Side-chain swaps in a minibinder against an Asp23/Gls24 family protein

The target was an Asp23/Gls24 family envelope stress response protein from Micrococcales.

Target sequence: MPSYRVTAAIGLLQPGVAAPDVLPQAVAVAESMTTVEAHDVAVVRGQARVTVRFQADDDQTARRVGWAVLARLDELADISGRSVTRRFGSRWYPVRAQT

Starting binder sequence: GSFTFEEIDRLFEEALKGFNDWAEREISSGKLKSEEAKRRFKERLAKRAKDIFNSFVYLLDFNPDKEKAERRRRRIKRELEESVEKYAEKAERQ

In silico complex, binder last:
């Protein structure tokens, strides 16, 4: 089954949101829809980026999962740098918006 | 995963260096001649600094030692503000 990744940079937290709760809530959304393979927080170009890696049968399903995760993150914090990518071998490629 | 305060300090040094390097390149580009170009650059300075600051506030909030976190938050804010002012002034001299 193909691997996908949804990523966003975390900015200002919404009032009442504790930082340790952000990634678990995003992961919970993904877990409600599919298998989550991994998740983490890393610093990239000075911004804290959260990533959730998950399985989907195709790009359409992956977009649905990715958008649901991003929508949850957007409720918790200002986010930027939104992306959904698909793994091919050792590399990750953008999943295009449906046209 | 969480970050230790030492890791956050190192990551901030890298982020600040990247911010300063970017600002120096923009100023040296020769493209900051008009008042509009200078204004847009100052807006980008402020936005990038704010994005870095908010990300580091998020990272610091993982740690239960609030006194150490608050000291770092204040230092990070001060250093970013100093860099923004420095480069805004440099841009005006173009």
């Amino acid at each position: 089954m193909p691997s996908y990744r949804v990523t966003a940079a975390i900015g200002l937290l919404q009032p009442g949101v504790a930082a340790p709760d952000v990634l678990p809530q995003a992961v919970a959304v993904a877990e409600s829809m599919t298998t989550v393979e991994a998740h983490d927080v890393a610093v990239v170009r000075g911004q804290a980026r959260v990533t959730v890696r998950f399985q989907a049968d195709d790009d359409q399903t992956a977009r649905r999962v990715g958008w649901a995760v991003l929508a949850r993150l957007d409720e918790l914090a200002d986010i930027s740098g939104r992306s959904v990518t698909r793994r091919f071998g050792s590399r990750w490629y953008p999943v295009r918006a449906q046209t | 995963g969480s970050f230790t305060f030492e890791e956050i300090d190192r990551l901030f040094e890298e982020a600040l260096k990247g911010f300063n390097d970017w600002a120096e390149r923009e100023i040296s580009s020769g493209k900051l001649k008009s008042e509009e170009a200078k204004r847009r650059f100052k807006e980008r300075l402020a936005k990038r600094a704010k994005d870095i600051f908010n990300s580091f506030v998020y990272l610091l909030d993982f740690n239960p030692d609030k006194e150490k976190a608050e000291r770092r938050r204040r230092r990070i804010k001060r250093e970013l503000e100093e860099s923004v002012e420095k480069y805004a002034e440099k841009a005006e001299r173009q």

All structures and binding effects described here were computed, and none was measured.

The first mutant carried F56Y, in the binder's second helix, and the modelled interaction became much weaker. Both side chains only grazed target V43 and G46, while binder I52 lost its contact with G46. The added hydroxyl may have been hard to accommodate, but these small changes did not explain so large an effect. The starting design remained the parent, the best design so far and the basis for the next mutant.

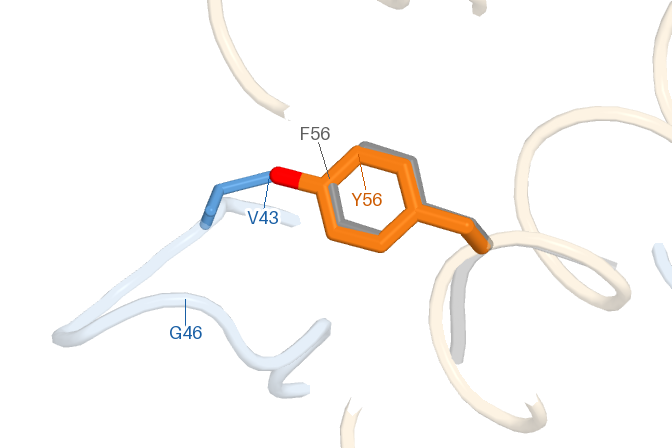
F56Y beside target V43 and G46, with the old side chain in gray, the new one in orange and target residues in blue. These views use one predicted model apiece and draw its polar contacts as dashes; the text counts only contacts that most of the models share.

L11V/L59F, with a swap in each of the first two helices, brought a large predicted loss. In the parent, binder L11 rested on target V43 and binder L59 on target A48, but the mutant could not be placed reliably on the target. Shortening one side chain may have opened a gap, or enlarging the other may have caused crowding.

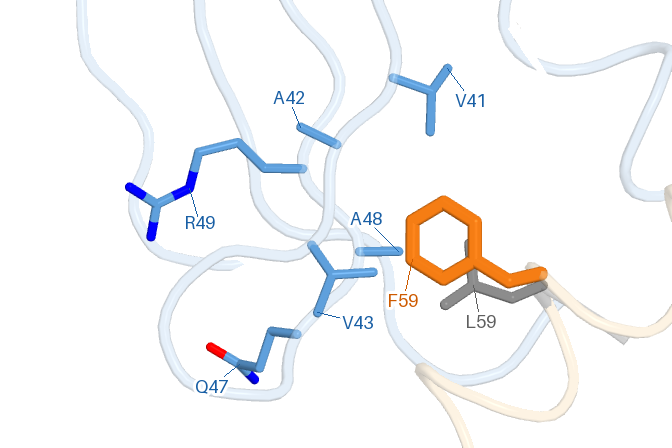
L59F with target V41, A42, V43, Q47, A48 and R49.

With Y58Q/L59K, both in the second helix, predicted affinity decreased sharply. Binder Y58 had lain among target I10, L13, A19, V22 and A48, with binder L59 also against A48. No dependable binding mode emerged, plausibly because an amide and a charged amine were poor partners for this nonpolar patch.

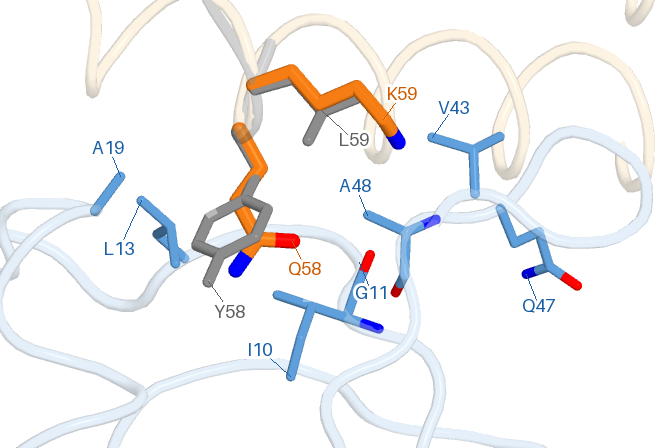
Y58Q/L59K laid onto the parent's pose, near target I10, L13, A19 and A48.

A15L/I52M also made the modelled interaction much weaker. Binder A15, in the first helix, had just reached target G46, and binder I52, in the second, had sat against it. The mutant's placement was uncertain. The longer side chains may have lacked room near this target loop, though either swap could have been responsible.

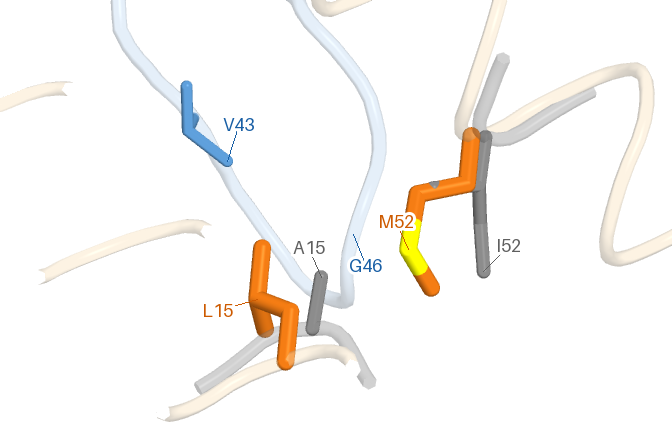
A15L/I52M near target V43 and G46.

N54L, in the second helix, left predicted affinity about the same. Leucine lay against target G11 and L12 as asparagine had, suggesting that the amide was dispensable and that hydrophobicity alone added little. The swap was not kept.

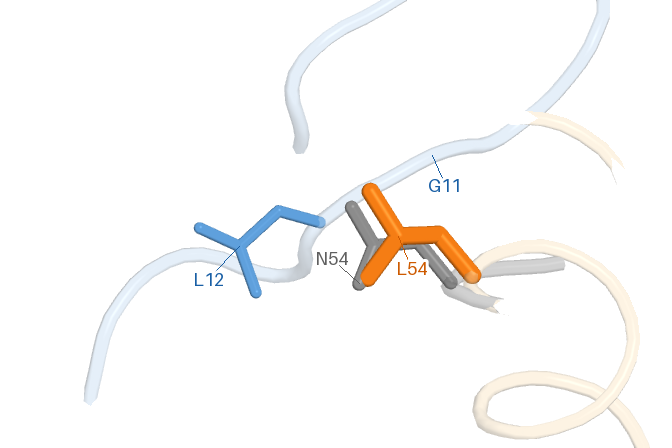
N54L beside target G11 and L12.

N54Y produced a predicted gain. Tyrosine met the same target residues, G11 and L12, so no new partner accounted for the change. Its flat ring may have covered the backbone exposed at the glycine better than asparagine or branched leucine could. This mutant became the parent.

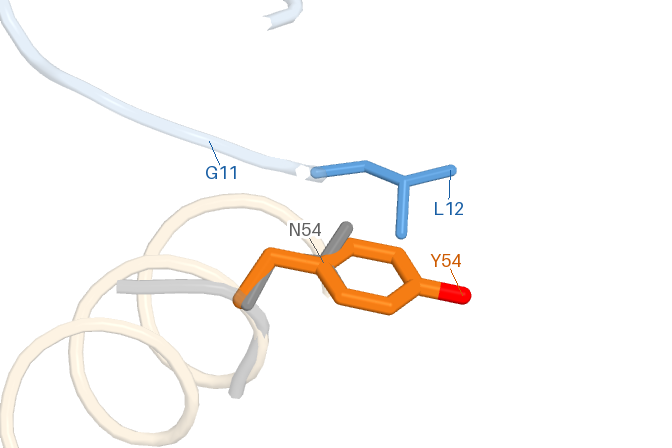
N54Y beside target G11 and L12.

F3W/A15G made no appreciable difference to the modelled interaction. In the binder's N-terminal loop, tryptophan leaned on target V41 as phenylalanine had. Binder position 15 still only brushed target G46, and binder F56 settled against that glycine. The larger ring appeared to be tolerated, but neither swap was carried forward.

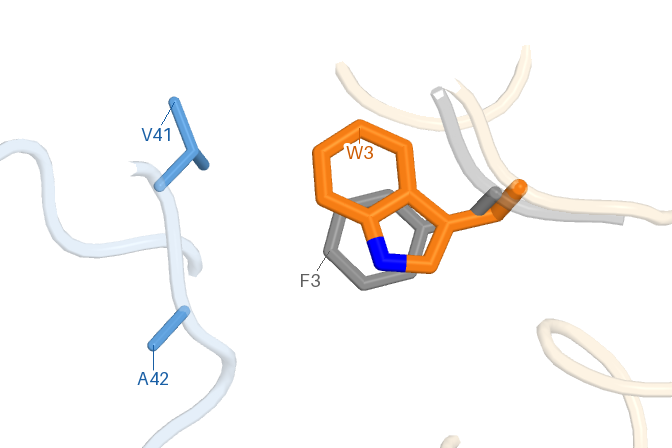
F3W with target V41 and A42.

With D51F/N63F, predicted affinity increased. Binder D51, in the second helix, had scarcely reached target Q47, whereas phenylalanine spread across target A9, I10, G11, Q47, I79 and S80. Binder position 63, in a loop, had no lasting target contact before or after. Elsewhere, binder F3 picked up target V43 and binder I52 drew away from target G46. Covering the target's strands with a ring in place of a charged group was the likelier source of the gain, although the swaps were not tested separately. Both entered the parent.

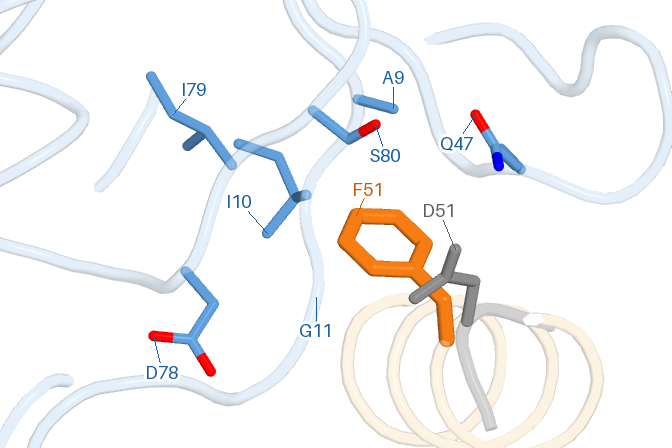
D51F among target A9, I10, G11, Q47, I79 and S80.

L11K/Y58M gave a large predicted loss. The swaps altered the binder leucine that covered target V43 and the tyrosine that filled the patch around target I10, L13 and V22, and the mutant had no well-defined position. A charge beside valine and a flexible chain in place of a broad ring could each have contributed.

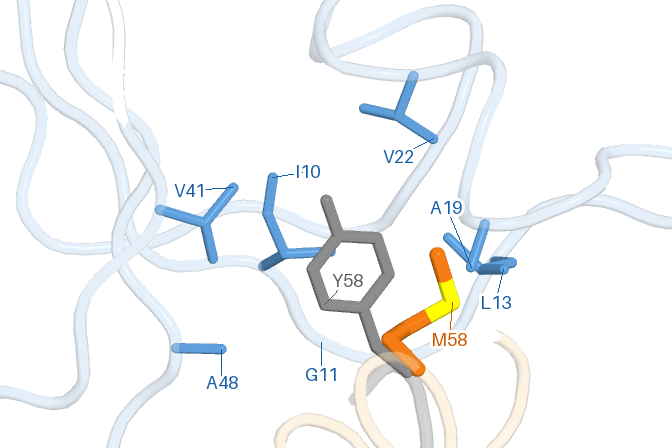
Y58M laid onto the parent's pose, among target I10, L13, A19, V22 and A48.

Y58D alone made the modelled interaction much weaker, with no reliable bound arrangement. This single swap isolated the importance of binder position 58. Aspartate was probably too short to span the target's hydrophobic patch, and burying its charge would have meant giving up favorable interactions with water.

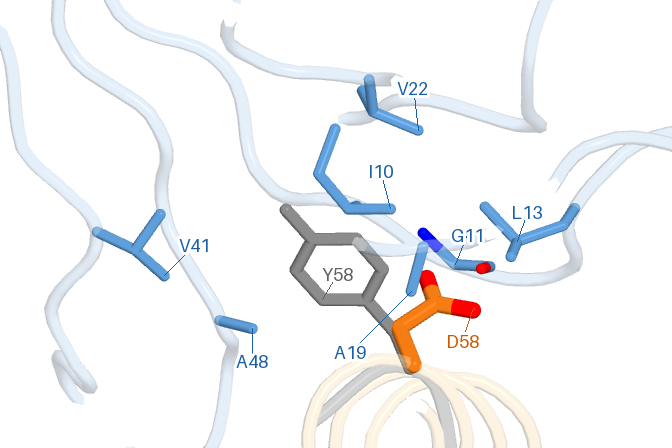
Y58D laid onto the parent's pose, among target I10, L13, A19, V22 and A48.

Y54N/F62M, both in the second helix, yielded a predicted gain. The restored asparagine still lay against target G11 and L12. Methionine kept the contact that binder F62 had made with target A19 but not the one with P20, and binder D61 lost both its packing and its hydrogen bond to the A19 backbone. These contacts did not explain the improvement. The mutant became the parent, showing that a previously helpful tyrosine could be given up once other positions had changed.

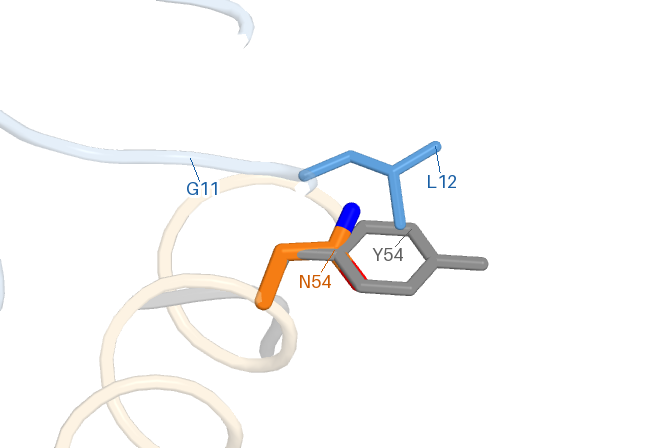
Y54N beside target G11 and L12.

Predicted affinity decreased with F51L/L59I. Leucine gave up the broad footprint of binder F51 and only skimmed target G46, while isoleucine preserved the contact with target A48. Binder I52 and F56 gained contacts with target G46 and V43, respectively, without making up the difference. Losing the ring seemed the likelier cause, and the parent was retained.

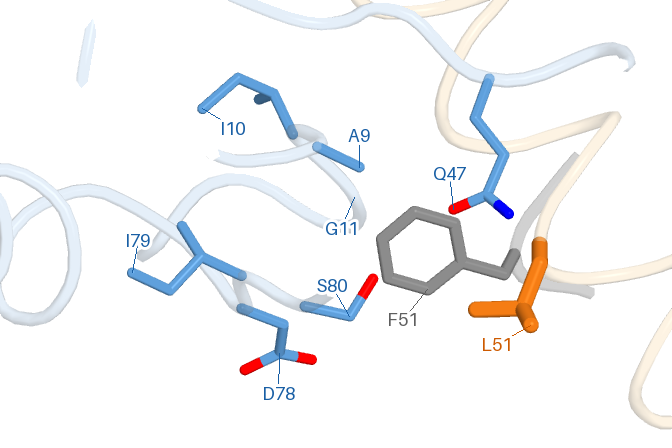
F51L with target A9, I10, G11, Q47, I79 and S80.

N54L/Y58V led to a large predicted loss, and the complex could not be modelled with confidence. Since N54L had been neutral in an earlier parent, suspicion fell on the valine. It was probably too small to replace tyrosine between target I10, L13, A19, V22 and A48, and its branched shape is also less suited to a helix.

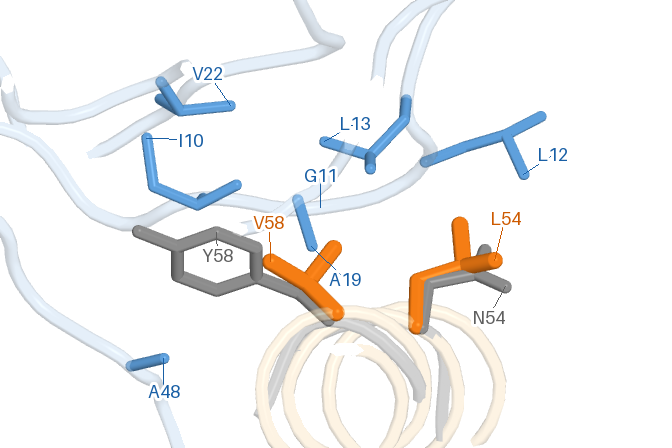
N54L/Y58V laid onto the parent's pose, near target I10, G11, L12, L13, A19 and V22.

I52H/Y58W left the modelled interaction essentially unchanged. Tryptophan kept the tyrosine's partners, reached target V41 and V50, and hydrogen-bonded to the backbone of target A19. Histidine pressed against target G46 and hydrogen-bonded to its backbone, while binder M62 reached target P20. The patch appeared to accept another large aromatic, but the added contacts brought no net benefit, perhaps because the new hydrogen bonds merely replaced bonds to water. Neither swap was kept.

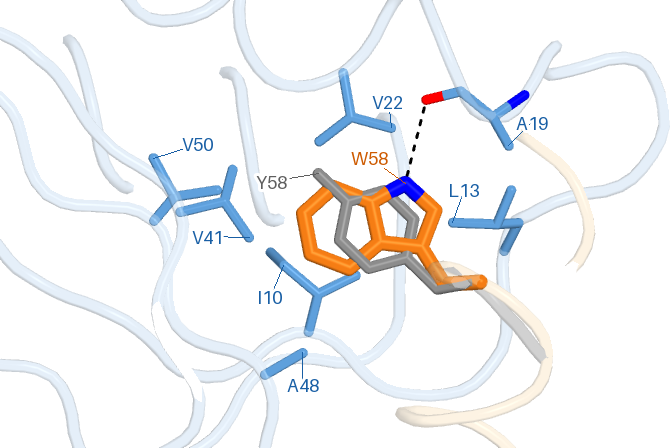
Y58W among target I10, L13, A19, V22, V41, A48 and V50.

With N54F/Y58V, predicted affinity decreased steeply, and no trustworthy placement was found. A ring at binder position 54, which had faced target G11 and L12, did not rescue a design with valine at 58. This again pointed to the missing tyrosine as the problem.

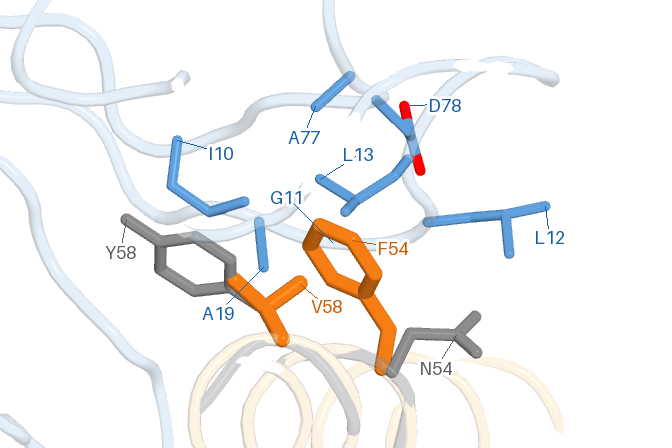
N54F/Y58V laid onto the parent's pose, near target I10, G11, L12, L13 and A19.

F51Y/L59M made the modelled interaction far weaker. Tyrosine made only glancing contact with target G11 and Q47, losing the phenylalanine's wider reach. Methionine extended from target A48 to V41 and V43, while binder F3 lost its hold on V41. The hydroxyl may have kept the ring from seating, or methionine may have displaced F3, and this pair could not distinguish the two.

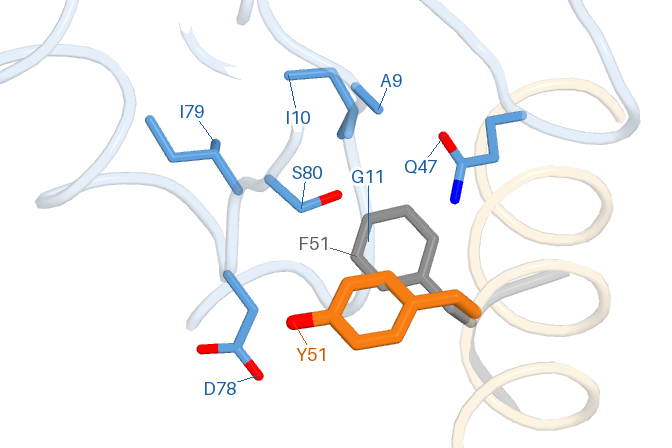
F51Y with target A9, I10, G11, Q47, I79 and S80.

K47N/F51D resulted in a predicted loss. Binder position 47, in the second helix, made no persistent target contact with either side chain. Aspartate at 51 once more hardly reached target Q47, and binder I52 returned to target G46. Because binder F63 was still present, the result supported F51 as the source of the earlier gain, though an effect of K47N could not be excluded.

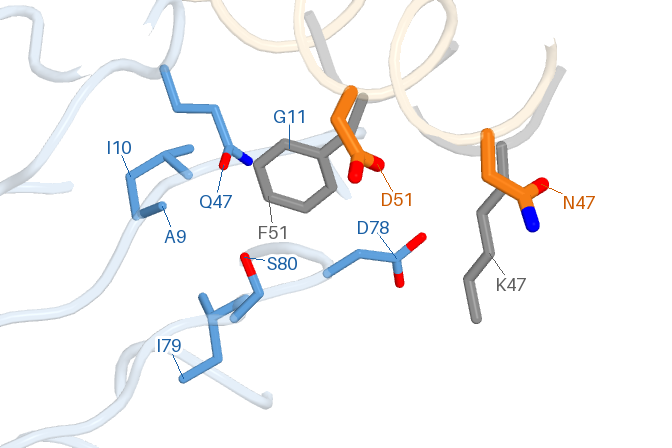
K47N/F51D with target A9, I10, G11, Q47, I79 and S80.

F3D caused a large decrease in predicted affinity. The parent's phenylalanine had covered target V41 and A42, and the mutant had no clear binding mode. Together with the earlier tolerance of tryptophan, this suggested that the binder's loop needed a sizeable nonpolar group against that strand. The parent was retained.

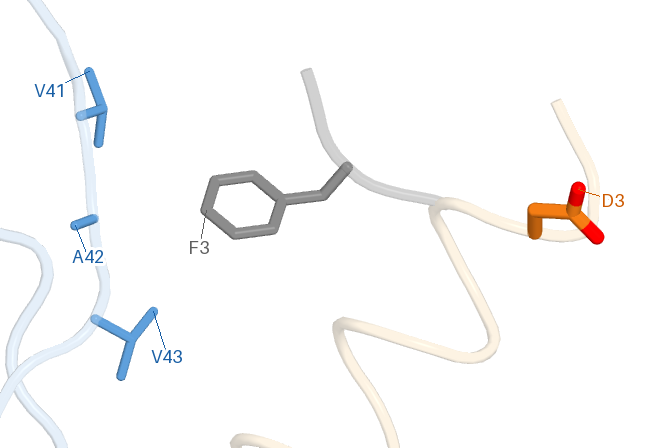
F3D laid onto the parent's pose, beside target V41, A42 and V43.

The best design overall came from the Y54N/F62M mutant and differed from the start by D51F/F62M/N63F. Its modelled interaction was much stronger than that of the starting design, and its interface was predicted with confidence.

Final binder sequence: GSFTFEEIDRLFEEALKGFNDWAEREISSGKLKSEEAKRRFKERLAKRAKFIFNSFVYLLDMFPDKEKAERRRRRIKRELEESVEKYAEKAERQ

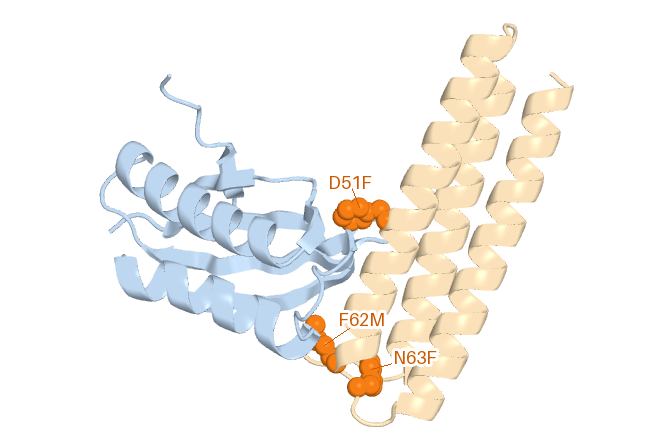
The final complex, with the target in pale blue, the binder in pale orange and the side chains changed by D51F/F62M/N63F as orange spheres.

The predictions favored a largely nonpolar binder surface with aromatic rings at key positions. Position 58 needed a large ring, tyrosine or apparently tryptophan, against target I10, L13, A19, V22 and A48. Position 51 did best with phenylalanine across target A9 to G11, Q47, I79 and S80, and position 3 suited an aromatic against target V41. Around these, binder L11 and L59 covered target V43 and A48, and binder S55, which was never varied, hydrogen-bonded to the backbone of target I10 and A48. Binder position 54 was permissive, and methionine at 62 belonged to the best combination without being tested alone.

The predictions disfavored aspartate at binder positions 3, 51 and 58, nonaromatic residues at 58, and tyrosine at 56. Every mutant that replaced binder L11, L59 or F51 also lost predicted affinity, as did A15L/I52M, although these swaps came in pairs and their individual costs remained uncertain.